Side-chain substitutions in a minibinder against a Synechococcus protein

The starting design is a helical minibinder of 72 residues that sits against a short, hydrophobic helix of its target, the iron ABC transporter substrate-binding protein from unclassified Synechococcus. All structures and binding effects here are model predictions, and experiments might show something different.

Target sequence: MVSGEIMATIRFVNENREIVVAEGANLRLKALENQIDLYKMMAKLLNCGGNGQCGTCVVEIVEGAENLSPRTEAENRKLKRKPDTYRLACQTKVLGDVAVKTKP

Starting binder sequence: SMVLEALIMEIMRRIYRYARRNPDFDMDDIEKEFYEIMKELRHDERFRSLFRRYSERELMRKIIKWVERNLQ

Backbone model:
């Protein structure tokens, strides 16, 4: 336990990996920094040429959804046909322990 | 192969065009559009040899492999 620091563990269930991040960390950024491949083939086809496209970093929250920042309006629009357990990693701050499924 | 890459480039061009014209897309929309583009390109003379040579499933595997190796 890290005394006096607020830390959260992100478990990437498909990759069988855990990373520890400071409270408030951006899920997409931390996944990429740790070489977690977030993007399905269709997202990669759309993203060619560089700038990440809003709506392509889709993950499913398996455990700990209550420990994440609230869904944004962008998420509601882009994930309108998916359960509330689906998030956009780029819109998601990690506030406590969470388990995440990439490429749902 | 040069023809497979040309096919993939045409798919990317059409997907990008679709996304630009439909800014409220979700990824299900993109997937659906991908398959519609494949249906159209199946009849395009530039790619007829690919669609004759490979089943749809084989071609899909080749596209996925190329994307995984060449795009991030």
């Amino acid at each position: 336990m890290v005394s006096g620091e607020i830390m959260a563990t992100i478990r990437f269930v498909n990759e069988n990996r855990e990373i520890v991040v400071a409270e408030g960390a951006n899920l997409r950024l931390k996944a990429l920094e740790n070489q977690i491949d977030l993007y399905k083939m269709m997202a990669k086809l759309l993203n060619c040429g560089g700038n990440g496209q809003c709506g392509t970093c889709v993950v499913e929250i398996v455990e700990g959804a209550e420990n994440l920042s609230p869904r944004t309006e962008a998420e509601n629009r882009k994930l309108k046909r998916k359960p509330d357990t689906y998030r956009l990693a780029c819109q998601t701050k990690v506030l406590g322990d969470v388990a995440v499924k990439t490429k749902p | 192969s040069m023809v497979l890459e040309a096919l993939i480039m045409e798919i990317m061009r059409r997907i990008y065009r679709y996304a630009r014209r439909n800014p409220d897309f979700d990824m299900d929309d993109i997937e659906k559009e991908f398959y519609e583009i494949m249906k159209e390109l199946r009849h395009d003379e530039r790619f007829r040899s690919l669609f004759r040579r490979y089943s749809e499933r084989e071609l899909m595997r080749k596209i996925i492999k190329w994307v995984e190796r060449n795009l991030q």

The target helix presents Met41, Met42, Ala43, Lys44, Leu45 and Leu46. The binder covers them with Met12 and Ile15 from helix 1, Met27, Ile30, Glu31 and Phe34 from helix 2, Met60, Ile64 and Val67 from helix 4, and the loop residues Phe25 and Leu71. Beside this patch, binder Asp26 and Asp29 form salt bridges with target Arg81, binder Asp28 pairs with target Lys82, and the backbone of binder Pro23 hydrogen-bonds to target Lys78. Each mutant is made from the incumbent, the best design so far, and compared with it.

The first mutant changes Arg57 to Lys in binder helix 4, where the arginine has no lasting contact with the target. Predicted affinity is about the same. The lysine finds no partner either, as one might expect of an exchange that keeps the charge and lies off the interface.

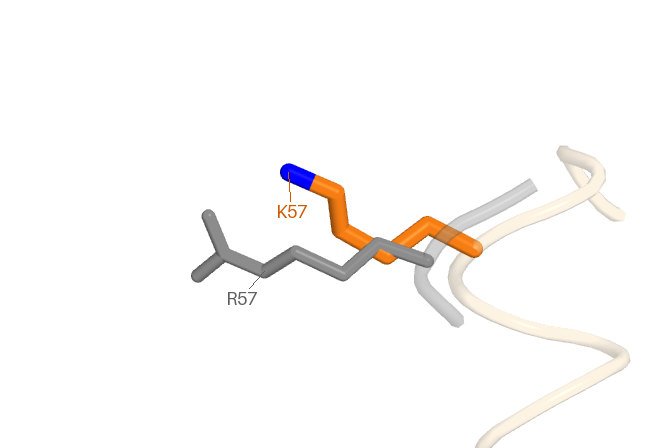
Arg57 to Lys, with the old side chain gray and the new one orange; target residues, blue in the close-ups, are too distant to appear here. Each close-up shows one of several predicted models, with close polar atoms joined by dashes; a bond that most other predictions lack is treated as absent in the text.

Ile30 to Val shortens a helix 2 side chain that rests on target Leu46. The substitution is predicted to be tolerated, and the starting design stays the incumbent. Valine gives up Leu46 and only grazes target Met42, which suggests that the isoleucine's contact contributes little.

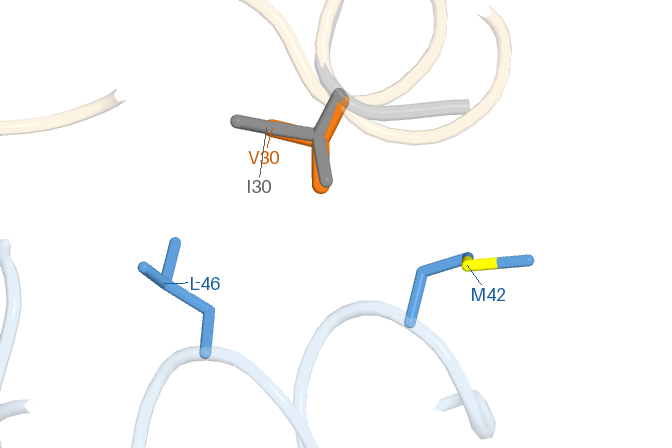
Ile30 to Val, with target Met42 and Leu46.

The next mutant pairs Ala19 to Trp in helix 1 with Ile64 to Tyr in helix 4. The alanine just brushes target Leu46, and the isoleucine lies against target Met41. The modelled interaction is essentially unchanged, so neither is kept. The tryptophan reaches target Leu46 and Gln53, the tyrosine stays on Met41, and binder Ile15 picks up target Leu45. Either the added packing is worth little or the two substitutions offset each other.

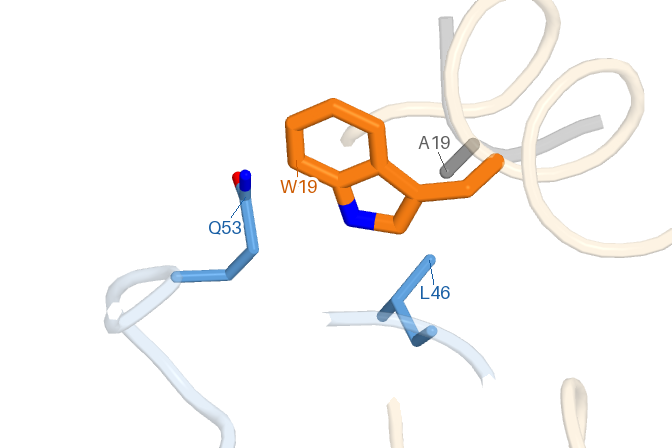
Ala19 to Trp, with target Leu46 and Gln53.

Ile15 to Leu in helix 1 comes together with Met60 to Glu in helix 4, replacing residues that touch target Leu46 and Met41, respectively. Predicted affinity rises, and this mutant becomes the incumbent. Leu15 sits against target Leu45, Glu60 has no persistent partner, and binder Tyr35 now meets target Met42. Leucine's shape may fit the target helix better, or the added negative charge may suit a site rich in lysine. The credit cannot be divided between them.

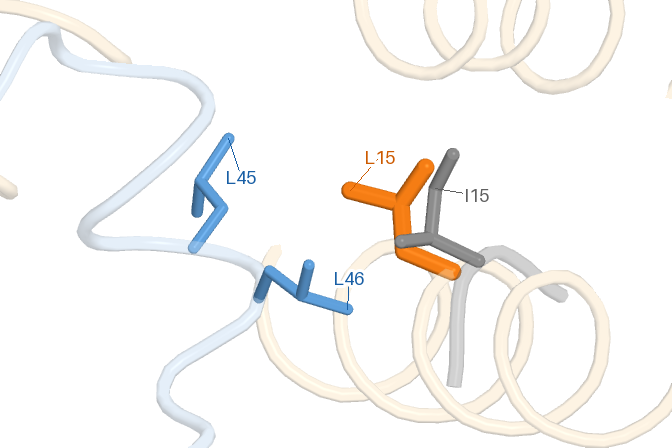
Ile15 to Leu, with target Leu45 and Leu46.

Glu68 to Asn removes a charge from a helix 4 position that has no regular contact with the target. Predicted affinity holds level, and Glu68 stays. The asparagine does hydrogen-bond to target Lys44, but such a bond competes with water and may yield little net gain.

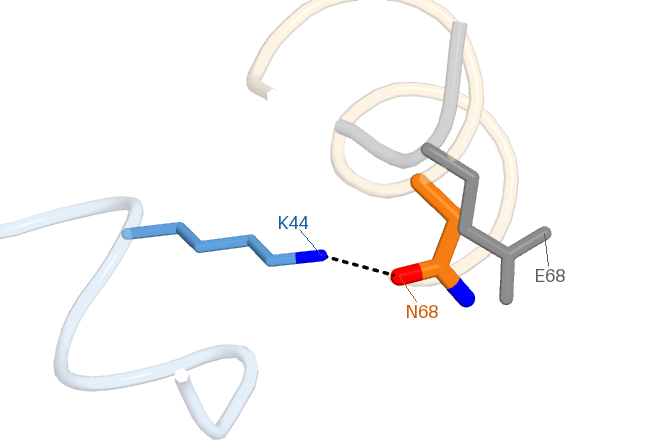
Glu68 to Asn, with target Lys44.

In helix 2, Phe34 to Ser replaces a ring that lies across target Met42 and Leu45. The modelled interaction gets weaker. Serine keeps only Met42, and binder Met27, Glu31 and Tyr35 all lose their packing against that methionine, although binder Tyr16 gains target Leu46. The ring probably both buries hydrophobic surface and helps seat the rest of its helix.

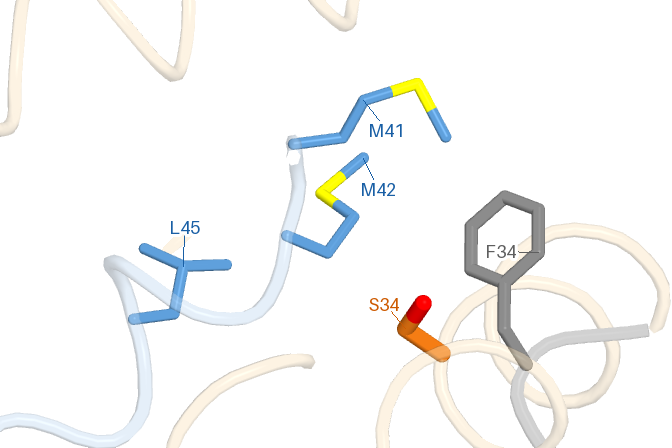
Phe34 to Ser, with target Met41, Met42 and Leu45.

Met12 to Val alters a helix 1 residue that leans on target Leu45. Predicted affinity is lower. Valine still touches Leu45 and adds target Cys48, while binder Tyr16 gains target Asn51 and binder Phe25 loses target Cys54. These contacts do not clearly explain the loss, though a short side chain branched next to the backbone may force the binder to sit differently.

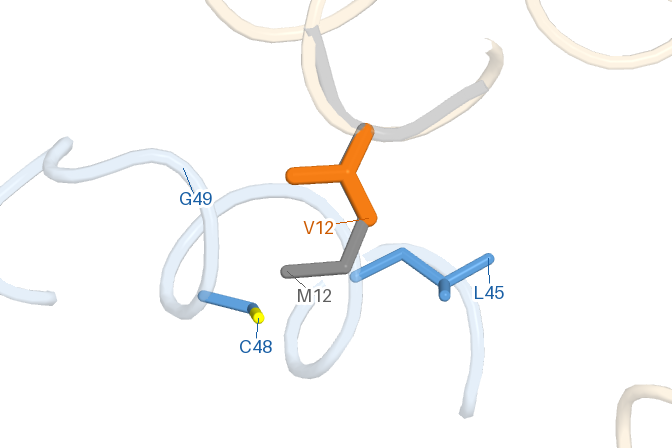
Met12 to Val, with target Leu45, Cys48 and Gly49.

Two helix 2 substitutions come together in Met27 to Glu and Ile30 to Leu. The methionine fits against target Met42, Ala43 and Thr56, and the isoleucine against target Leu46. The pair leaves predicted affinity where it was and is not carried forward. Glu27 trades the methionine's contacts for a salt bridge to target Lys40 and packing against target Val58. Leu30 spans Met42 and Leu46, and binder Ala19 settles onto Leu46. Both changes could be neutral, or one could be paying for the other.

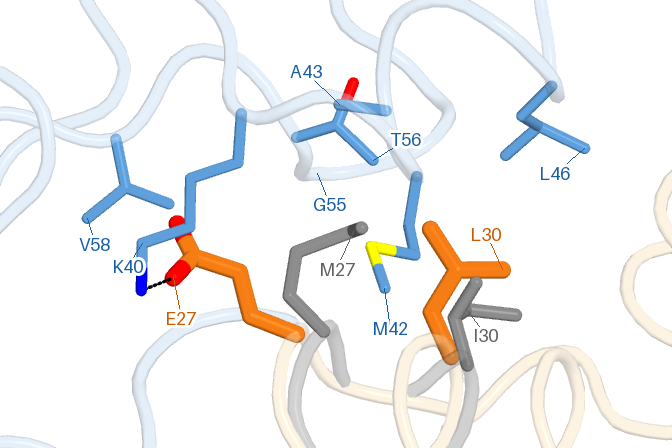
Met27 to Glu and Ile30 to Leu, with target residues including Lys40, Met42, Leu46 and Val58.

Asp29 to Tyr puts an aromatic ring in place of a helix 2 carboxylate that pairs with target Arg81. Predicted affinity falls sharply. The mutant cannot be placed reliably on the target, so there are no new contacts to interpret. Loss of the salt bridge is a plausible cause, and the bulk of the ring may add to it.

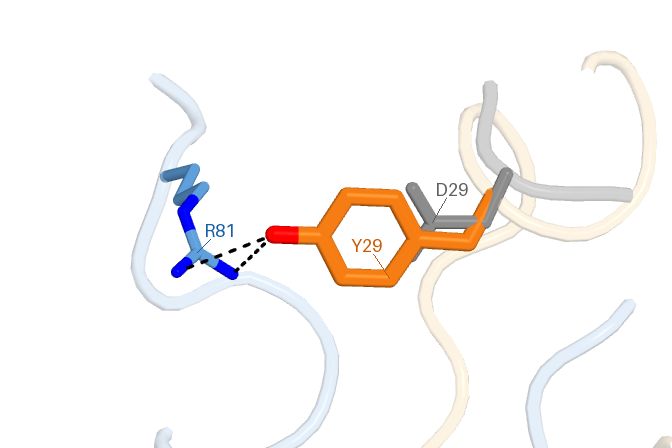
Asp29 to Tyr, with target Arg81.

Back in helix 4, Glu68 to Asp shortens a side chain that has no stable partner on the target. The change is predicted to be tolerated, without displacing the incumbent. Aspartate makes only glancing contact with target Lys44. Taken with the asparagine result, this suggests that little depends on position 68.

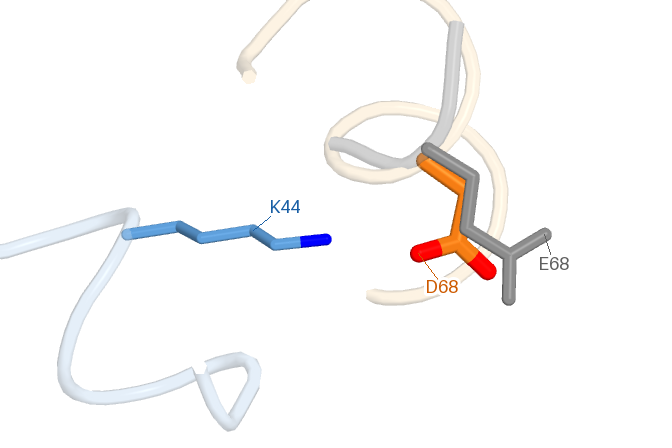
Glu68 to Asp, with target Lys44.

A turn earlier in that helix, Ile64 to Asp puts a small acid where the isoleucine meets target Met41. The modelled interaction gets stronger, and Asp64 joins Leu15 and Glu60 in the incumbent. The aspartate still contacts Met41, binder Phe34 and Ile63 now close in on it too, and binder Met12 gains target Asn47. The charge may complement the basic target surface, although no salt bridge appears, and removing the isoleucine may let its neighbours approach.

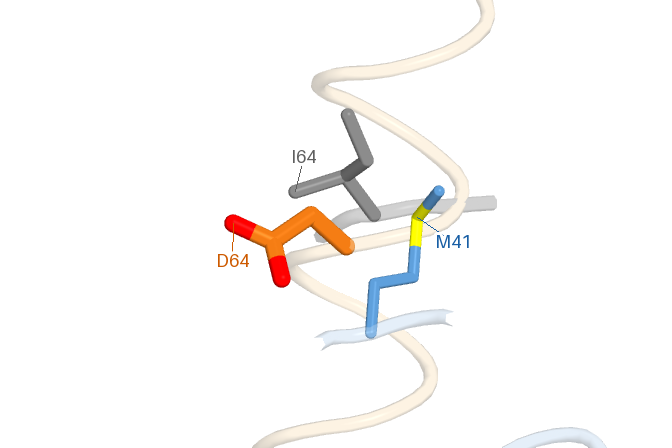
Ile64 to Asp, with target Met41.

Met12 to Arg brings a positive charge to the helix 1 position that now touches target Leu45 and Asn47. Predicted affinity scarcely moves, and the methionine is retained. Arginine lies along Leu45 and hydrogen-bonds to its backbone. Its long aliphatic stem can probably stand in for methionine in a way that valine cannot.

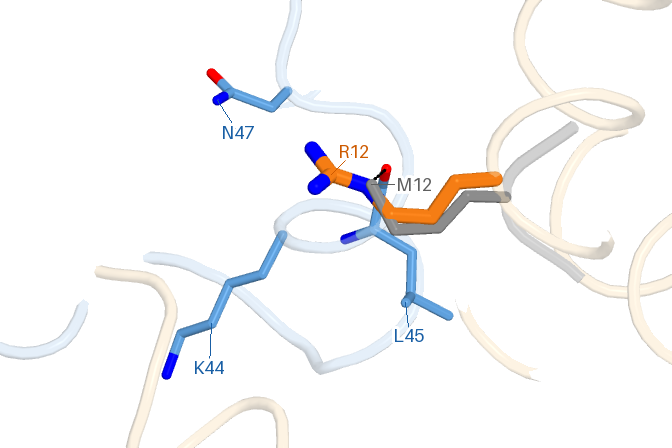
Met12 to Arg, with target Lys44, Leu45 and Asn47.

The next mutant combines Tyr35 to Leu in helix 2 with Asp64 to Tyr in helix 4, at positions touching target Met42 and Met41, respectively. The combination is predicted to be damaging. Leu35 loses hold of the target, and although Tyr64 stays against Met41, binder Phe34 no longer reaches it. Tyrosine may simply undo what aspartate brought to position 64, but the change at position 35 could share the blame.

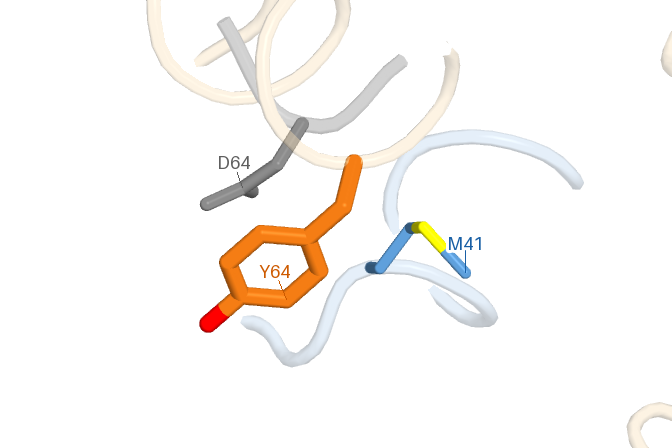
Asp64 to Tyr, with target Met41.

Met12 to Gln is paired with Asp64 to Glu, changing the helix 1 contact with target Leu45 and Asn47 and the helix 4 contact with target Met41. The modelled interaction is about as strong as before, and the incumbent stands. Gln12 keeps Leu45, Glu64 keeps Met41, and binder Val67 gains contact with Met41. Unless the effects cancel, this fits a preference for a long, flexible side chain at position 12 and either acid at position 64.

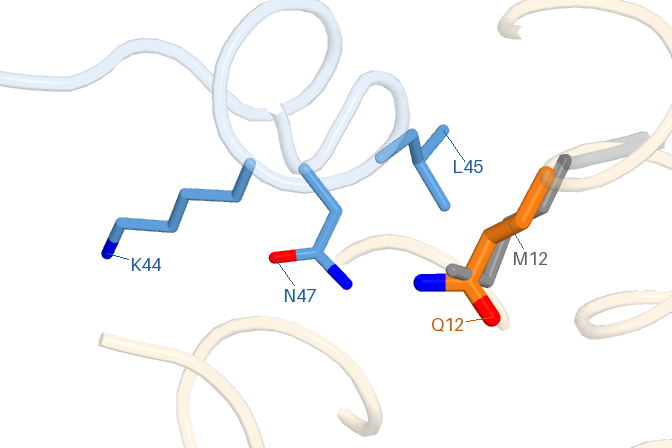
Met12 to Gln, with target Lys44, Leu45 and Asn47.

Ile30 to Leu now appears alone, in an incumbent whose helix 2 isoleucine touches both target Met42 and Leu46. Predicted affinity is higher, and Leu30 is carried forward. Leucine has the same partners, but around it binder Ala19 gains Leu46 and binder Met27 extends to target Lys40 and Val58. Meanwhile binder Met12 lets go of target Asn47, and binder Tyr35 of Met42. Moving the branch one carbon outward seems to improve the fit of the neighbouring side chains, a benefit that trimming to valine does not offer.

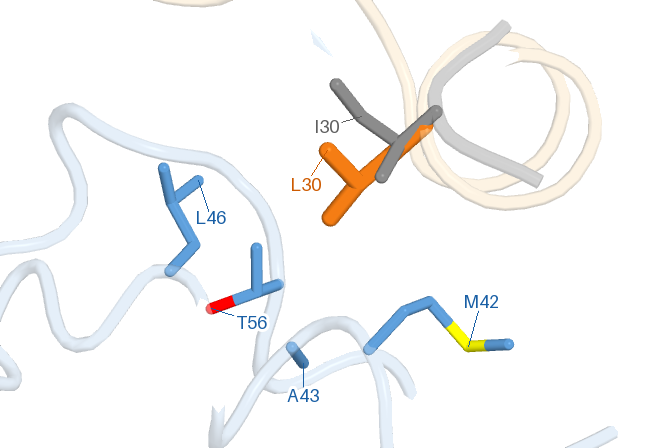
Ile30 to Leu, with target Met42, Ala43, Leu46 and Thr56.

Next along helix 2, Glu31 to Ile replaces a residue that forms a salt bridge with target Lys40 while resting on target Met42. Predicted affinity falls a long way. Isoleucine keeps Met42 but cannot pair with the lysine, and binder Met27 loses target Met42 and Val58, though binder Tyr35 regains Met42. The glutamate probably anchors this part of the helix through its charge, which hydrophobic contact alone does not replace.

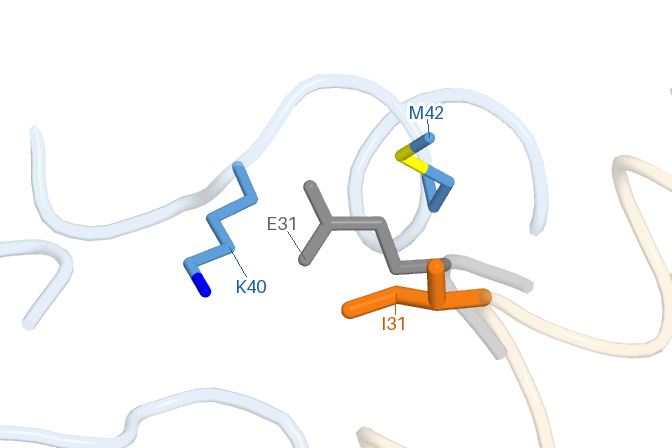
Glu31 to Ile, with target Lys40 and Met42.

Leu15 to Met exchanges the branched helix 1 side chain on target Leu45 for a longer, more flexible one. The modelled interaction weakens. Methionine goes to target Met42 instead, and binder Met27 loses its own contact there. Leucine seems better shaped to stay on Leu45 without disturbing the packing of helix 2.

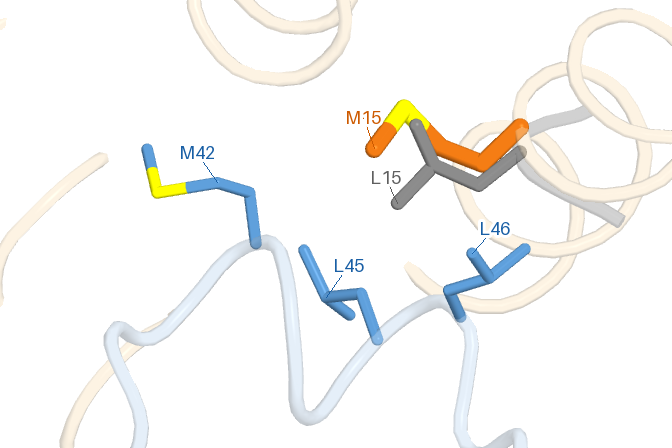
Leu15 to Met, with target Met42, Leu45 and Leu46.

Met27 to Glu, this time by itself, changes a helix 2 residue nestled among target Lys40, Met42, Ala43, Thr56 and Val58. Predicted affinity falls. Glutamate keeps only Lys40 and Val58, and as it forms a salt bridge with the lysine, binder Glu31 loses its own. The mutant apparently gives up packing merely to swap one ion pair for another. In the earlier double mutant, this cost may have masked the benefit of Leu30.

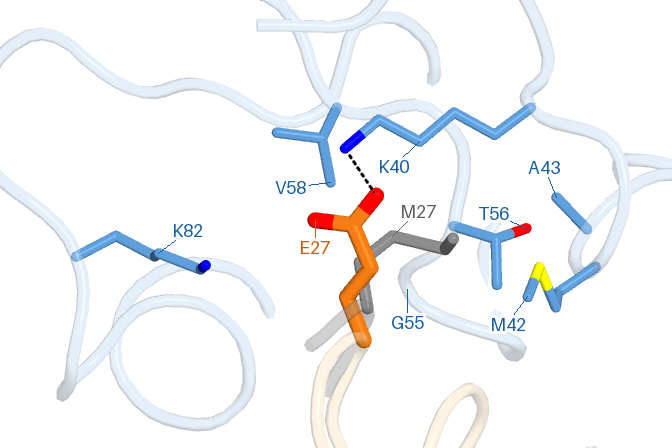
Met27 to Glu, with target residues including Lys40, Met42, Ala43, Thr56 and Val58.

Phe34 to Gln puts a polar side chain in place of the helix 2 ring, which now covers target Met41, Met42 and Leu45. The substitution is predicted to be severely damaging. Glutamine holds only Met42, binder Met27 and Leu30 both come off that residue, and Met27 also loses target Val58. In helix 1, binder Ile11 gains Met42 and Leu45 and binder Tyr16 gains target Leu46, without making up the loss. As with serine, removing the ring appears to loosen helix 2 well beyond the substituted position.

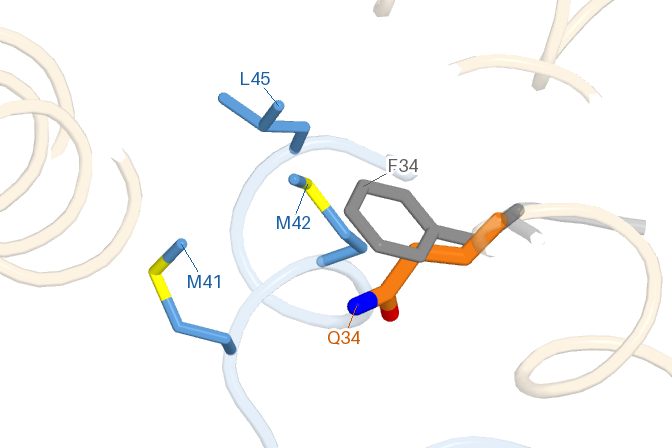
Phe34 to Gln, with target Met41, Met42 and Leu45.

The best design overall carries Ile15 to Leu, Ile30 to Leu, Met60 to Glu and Ile64 to Asp. Its predicted affinity is far higher than that of the starting design, and its interface is modelled with confidence.

Final binder sequence: SMVLEALIMEIMRRLYRYARRNPDFDMDDLEKEFYEIMKELRHDERFRSLFRRYSERELERKIDKWVERNLQ

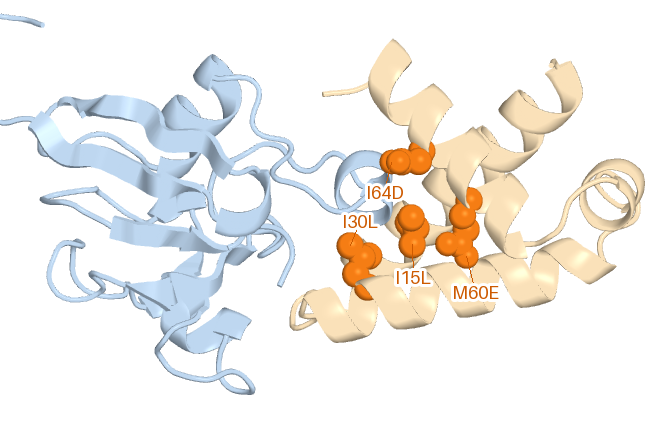
The whole final complex, with the target pale blue, the binder pale orange and the side chains that differ from the start as orange spheres.

Against this target, the predictions favor a closely fitted hydrophobic surface over the helix from Met41 to Leu46, bordered by acids. On the binder, that means Phe34 across target Met41, Met42 and Leu45, Leu30 between Met42 and Leu46, and Met27 reaching from that helix to target Thr56 and Val58. Target Leu45 is further covered by binder position 15, where leucine is favored over methionine, and position 12, where a long, flexible side chain seems to matter more than polarity. At the border, the predictions favor keeping binder Glu31 against target Lys40 and binder Asp29 against target Arg81. Binder Asp26 and Asp28 also form salt bridges, but their importance is untested. An acid is favored at binder position 64, while positions 57 and 68 are indifferent to the changes tried.

The predictions argue against a polar replacement for binder Phe34, valine at position 12, loss of the acid at position 29 or 31, and an acid at position 27 that competes for target Lys40. A new contact does not by itself raise predicted affinity, so a substitution is best judged by what also happens to its neighbours, especially those packed around target Met42.